# Substitutions in a minibinder against a macro domain-containing protein

The target is a macro domain-containing protein: MIRAIVGDLTKVEGVEYICNAANGIGPMGGGVAAAIRRAGGRVIEEEAIRICQAQDPQPGDLYVTGAGTLPFRGVIHLVTMKQPAGQTSYAIVRQCLERLITYCREHGIKHVALPALGTGVGGLDKGKVAKLFREVLEPVMDVEFVVVDIDESFIQQV

Starting minibinder: QHHHHLSSSSSSEEERRLRAKIQYLQEFDEYVKEYMQERRRRRRRRRRRRRRSRRSRRRSEEEEEEEIVEQFLIAIALSVAQEQRLLELLQ

All structures and effects described here are computed predictions, untested by experiment.

## Leucine in place of Phe72

Phe72, in the binder's second helix, rests on target Ile25. The calculation favors leucine, and this variant becomes the parent, the design that receives further substitutions. Leu72 meets target Pro27 and Ile49, perhaps fitting this nonpolar patch better than a ring.

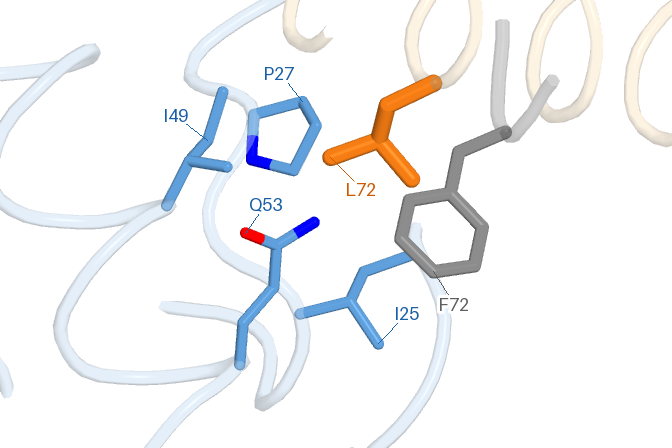
Leucine (orange) in place of Phe72 (gray), with target Ile25, Pro27, Ile49 and Gln53 (blue). Dashes in these pictures mark polar contacts in a single prediction; some don't hold up in repeat predictions, and the text doesn't count them.

## Aspartate in place of Phe28

In the binder's first helix, Phe28 covers target Pro27, Gly29 and Pro84. Computed binding drops sharply, so the parent stays. No reliable pose emerges; a short, charged side chain probably suits this nonpolar surface poorly.

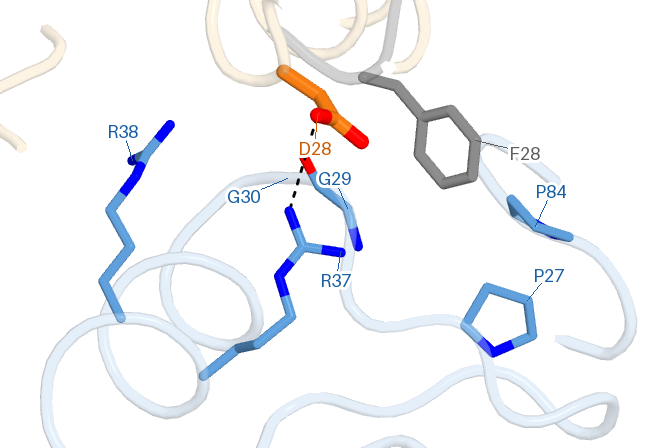
Aspartate in place of Phe28, with target Pro27, Gly29 and Pro84.

## Valine in place of Glu65, methionine in place of Val69

On the second helix, Glu65 forms a salt bridge with target Arg50 but lies near the like-charged Glu46, while Val69 touches target Ile49. The modelled interaction gets stronger, and both substitutions are kept. Val65 takes over target Ile49, and Met69 reaches target Pro27. Added nonpolar contact and reduced repulsion may both contribute.

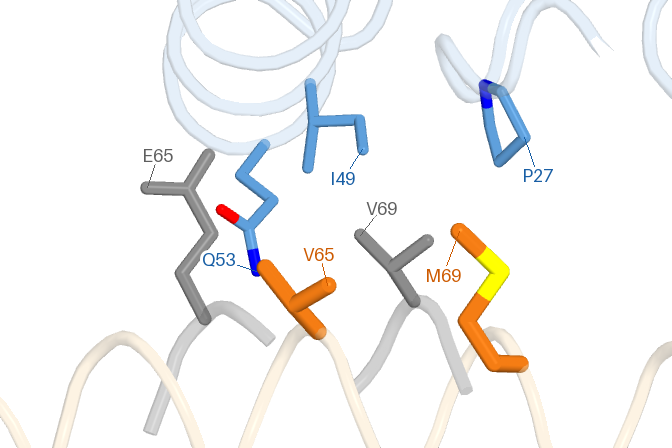
Valine and methionine in place of Glu65 and Val69, with target Pro27, Ile49 and Gln53.

## Valine in place of Tyr31

First-helix Tyr31 lies against target Gly29, Arg37 and Glu45, hydrogen-bonding to the glutamate. Valine is strongly disfavored by the calculation and is dropped. It still touches target Gly29 and Arg37 but misses Glu45, suggesting that tyrosine's reach and hydroxyl matter.

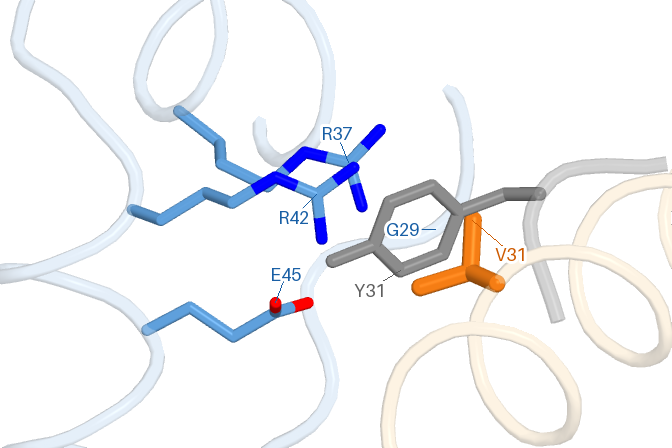
Valine in place of Tyr31, with target Gly29, Arg37 and Glu45.

## Leucine in place of Arg17, methionine in place of Ser79

First-helix Arg17 touches target Gly123 and hydrogen-bonds to its backbone; second-helix Ser79 has no lasting contact. Computed binding goes up, making this the parent. Leu17 lies against target Val121 and Gly123, while Met79 grazes target Pro84. Nonpolar packing may explain the gain, though neither substitution is tested alone.

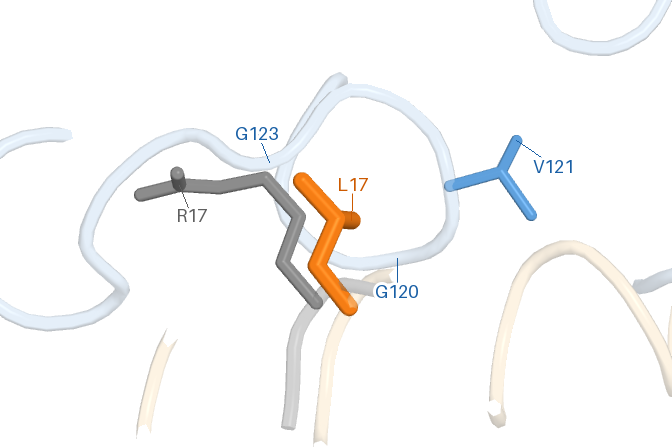
Leucine in place of Arg17, with target Gly120, Val121 and Gly123.

## Aspartate in place of Phe28, in the updated parent

Binder Phe28 still covers target Pro27, Gly29 and Pro84. The modelled interaction again gets much weaker, and phenylalanine stays. The variant cannot be placed reliably, suggesting that the intervening gains do not make up for the ring.

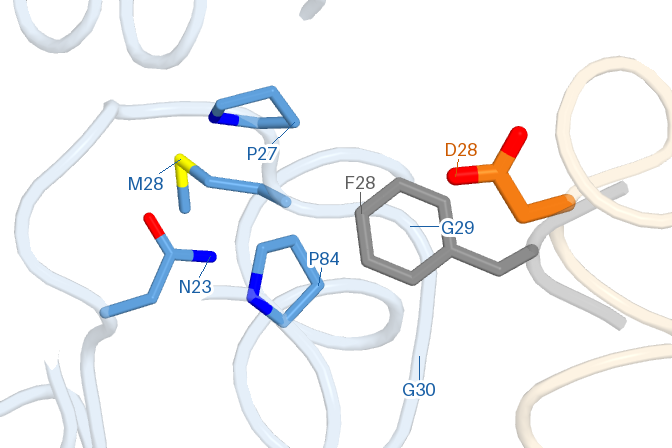
Aspartate in place of Phe28, with target Pro27, Met28, Gly29 and Pro84.

## Tryptophan in place of both Tyr24 and Tyr31

First-helix Tyr24 sits among target Gly30, Gly31, Pro84, Ala85 and Val121. Binder Tyr31 touches target Gly29 and Arg37 and hydrogen-bonds to Arg42 and Glu45. The calculation heavily disfavors the pair, so both tyrosines remain. The pose is uncertain; either larger ring might crowd its site.

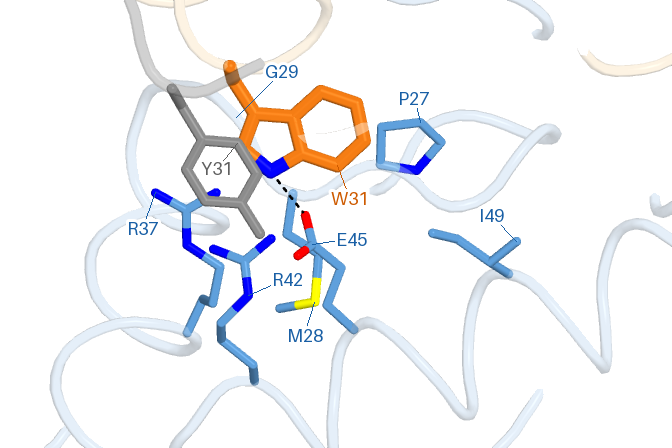
Tryptophan in place of Tyr31, with target Gly29, Arg37, Arg42 and Glu45.

## Arginine in place of Ala20 and Tyr35, leucine in place of Val32, methionine in place of Glu64

On the first helix, Ala20 grazes target Val121 and Tyr35 leans on target Arg42. Binder Val32 and second-helix Glu64 lack stable contacts. Computed binding rises, and all four carry forward.

Arg20 hydrogen-bonds to the backbone of target Gly120, and Met64 lies along target Arg50 and Gln53. These additions may outweigh placing Arg35 against the like-charged target Arg42. Leu32 still has no target partner.

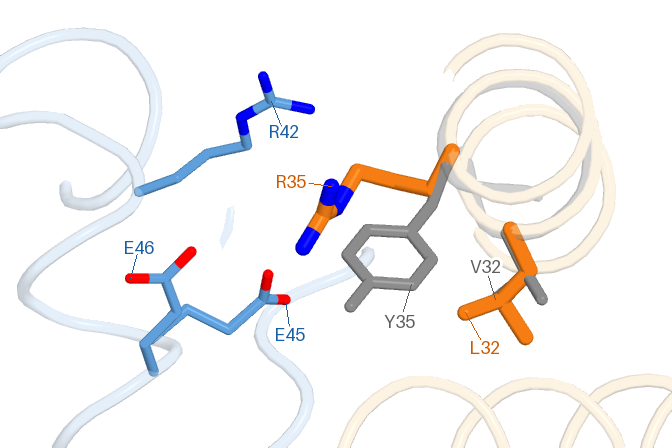
Arginine and leucine in place of Tyr35 and Val32, with target Arg42, Glu45 and Glu46.

## Alanine in place of Glu61

Second-helix Glu61 rests against target Arg50. Computed binding is about the same, and the parent is retained. Ala61 only brushes that arginine, but binder Ile68 and Met69 gain contact with target Ile49, possibly compensating.

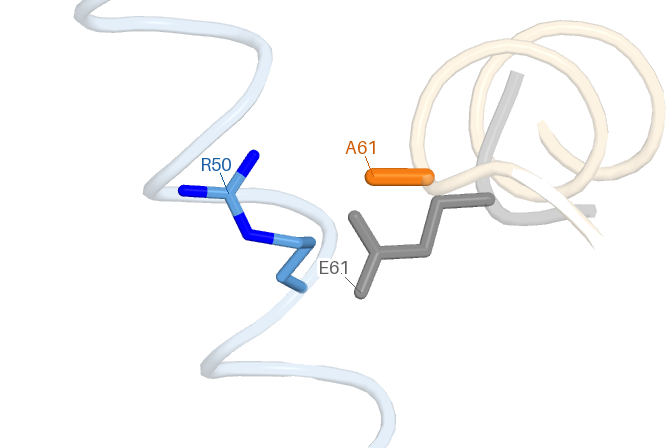
Alanine in place of Glu61, with target Arg50.

## Phenylalanine in place of Tyr24, valine in place of Ile68

Binder Tyr24 contacts target Gly30, Pro84, Ala85 and Val121; second-helix Ile68 touches target Gln53. The modelled interaction weakens greatly, and neither substitution is kept. Without a dependable pose, the loss cannot be traced to the missing hydroxyl or the shorter side chain.

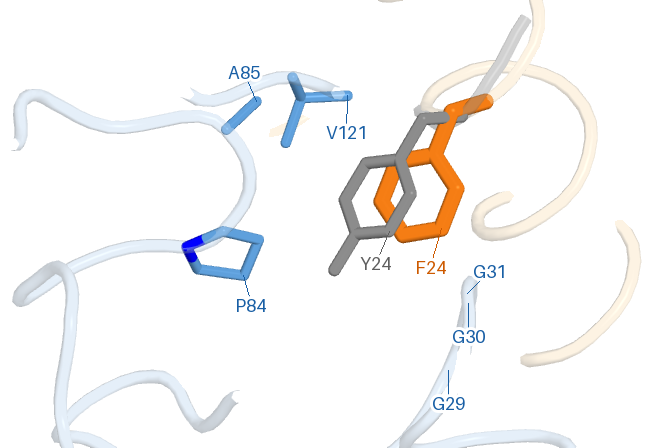
Phenylalanine in place of Tyr24, overlaid on the parent's pose, with target Gly30, Pro84 and Val121.

## Phenylalanine in place of Tyr24, aspartate in place of Phe28

These binder rings sit a helical turn apart, sharing target Pro84 and covering its Gly29 and Gly30. Computed binding falls steeply, so the parent stands. In a shifted pose, Phe24 keeps most of its contacts, but Asp28 loses both target prolines and approaches target Glu45. Lost packing and charge repulsion are plausible causes, consistent with aspartate's effect alone.

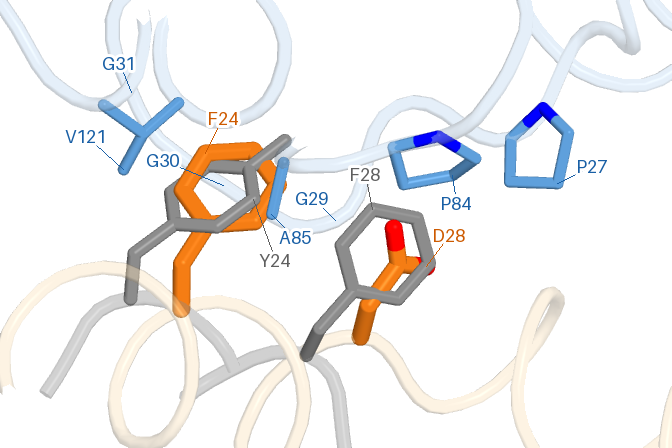
Phenylalanine and aspartate in place of Tyr24 and Phe28, with target Pro27, Gly29 and Pro84.

## Glutamate in place of Arg58

Second-helix Arg58 makes no persistent target contact. The calculation is essentially indifferent to the charge reversal, which is not adopted. Glu58 also finds no partner, which probably explains the result.

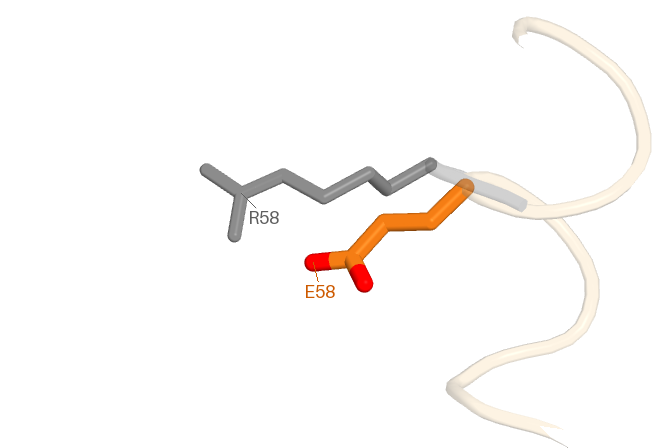
Glutamate in place of Arg58, with no target residue nearby.

## Phenylalanine in place of Glu34, asparagine in place of Arg39

Neither first-helix residue touches the target consistently. The variant is strongly disfavored by the calculation and set aside. It has no trustworthy pose, and the parent's contacts do not explain the loss.

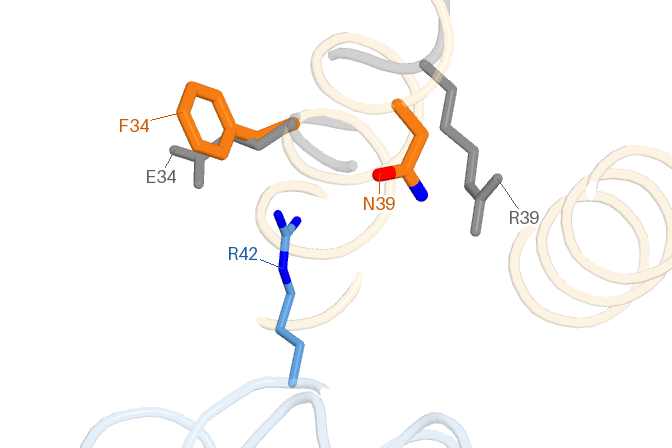
Phenylalanine and asparagine in place of Glu34 and Arg39, overlaid on the parent's pose, with target Arg42.

## Aspartate in place of His4

His4, in a loop near the binder's amino terminus, has no regular target partner. Computed binding hardly moves, and histidine stays. Asp4 likewise appears to lie outside the interface.

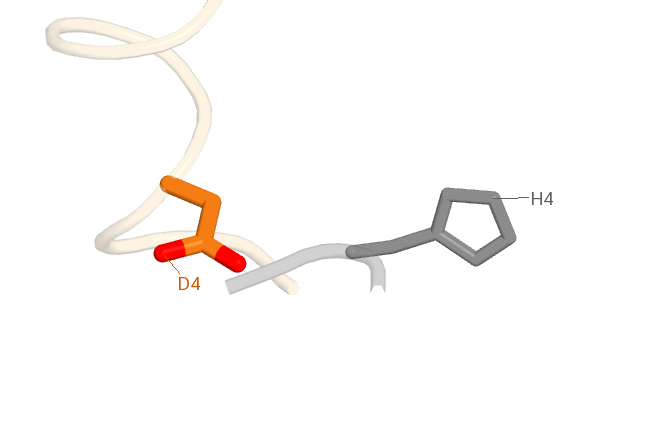
Aspartate in place of His4, with no target residue nearby.

## Asparagine in place of Leu17

Binder Leu17 touches target Val121 and Gly123. The modelled interaction holds roughly level, leaving the parent unchanged. Asn17 only skims target Gly123, while binder Glu27 gains a hydrogen bond to the backbone of target Gly31. Leucine's packing therefore seems dispensable in this parent.

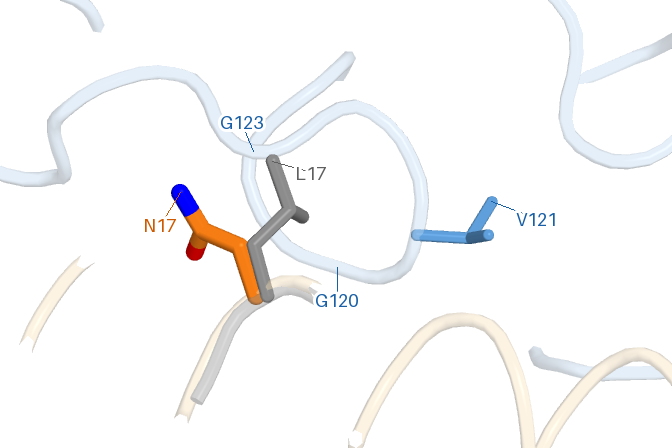
Asparagine in place of Leu17, with target Gly120, Val121 and Gly123.

## Phenylalanine in place of Tyr24, methionine in place of Glu38

Binder Tyr24 nestles among target Gly30, Pro84, Ala85 and Val121; farther along its helix, Glu38 forms a salt bridge with target Arg42. Computed binding goes far down, and the pair is discarded. No pose is well defined. Losing the hydroxyl, the salt bridge or both could be responsible.

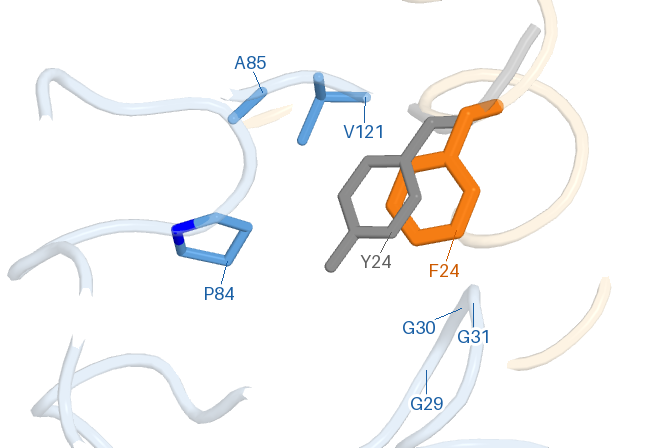
Phenylalanine in place of Tyr24, overlaid on the parent's pose, with target Gly30, Ala85 and Val121.

## Leucine in place of Lys21

First-helix Lys21 lies against target Val121. With leucine the modelled interaction is far weaker, so lysine remains. The pose is unresolved, and the original contact offers no clear explanation, since leucine could also pack against valine.

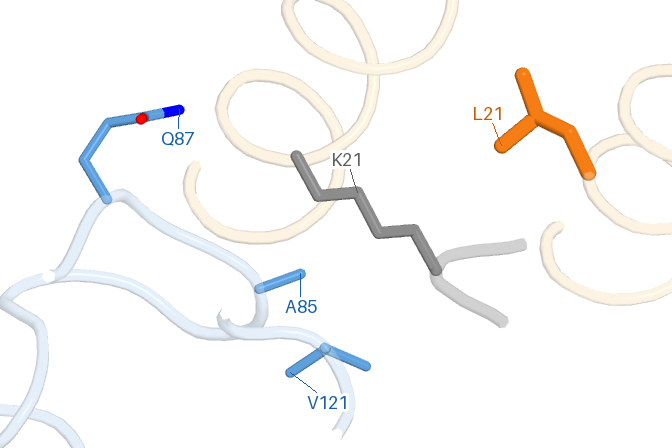
Leucine in place of Lys21, overlaid on the parent's pose, with target Ala85, Gln87 and Val121.

## Serine in place of Tyr24, threonine in place of Phe28

Together these binder rings cover target Pro27, Gly29, Gly30, Pro84, Ala85 and Val121. The calculation disfavors the variant by a wide margin, and the parent is kept. Ser24 scarcely reaches target Val121, and Thr28 retains only target Gly29. Small polar side chains probably leave too much of this surface uncovered.

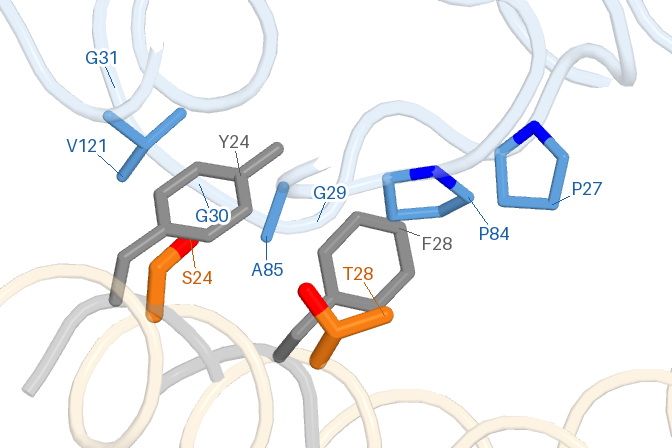
Serine and threonine in place of Tyr24 and Phe28, with target Gly29, Pro84 and Val121.

## The resulting design

The best design is the parent formed by the substitutions at positions 20, 32, 35 and 64, which also carries Leu17, Val65, Met69, Leu72 and Met79. Its computed binding is far above that of the starting design, and its interface is confidently predicted.

Its sequence: QHHHHLSSSSSSEEERLLRRKIQYLQEFDEYLKERMQERRRRRRRRRRRRRRSRRSRRRSEEEMVEEIMEQLLIAIALMVAQEQRLLELLQ

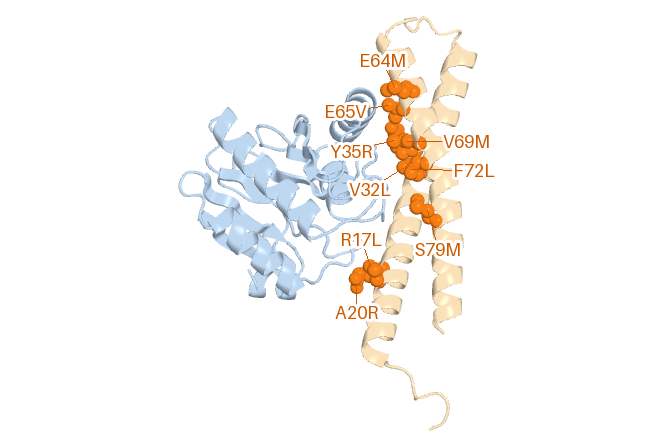
The whole complex, with the target pale blue, the binder pale orange and side chains changed from the start as orange spheres.

## What the predictions favor

The predictions favor an aromatic stripe on the binder's first helix: Tyr24 among the target loops bearing Gly30, Pro84 and Val121, Phe28 against target Pro27 and Pro84, and Tyr31 hydrogen-bonded to target Glu45. Lysine is preferred to leucine at binder position 21. Around this core, the best design pairs Glu27 and Glu38 with target Arg38 and Arg42, and Arg20 with the backbone of target Gly120.

On the second helix, the favored variants bring aliphatic side chains: Leu72 by target Ile25 and Pro27, Val65 on target Ile49, and Met64 along target Arg50 and Gln53. Only Leu72 is assessed alone. Binder positions 4, 17, 58 and 61 tolerate the substitutions tried.

The calculations argue against aspartate at binder position 28, valine at 31, and Phe34 combined with Asn39. Every variant replacing Tyr24 is also strongly disfavored, although each carries a second substitution, so keeping that tyrosine is the cautious choice.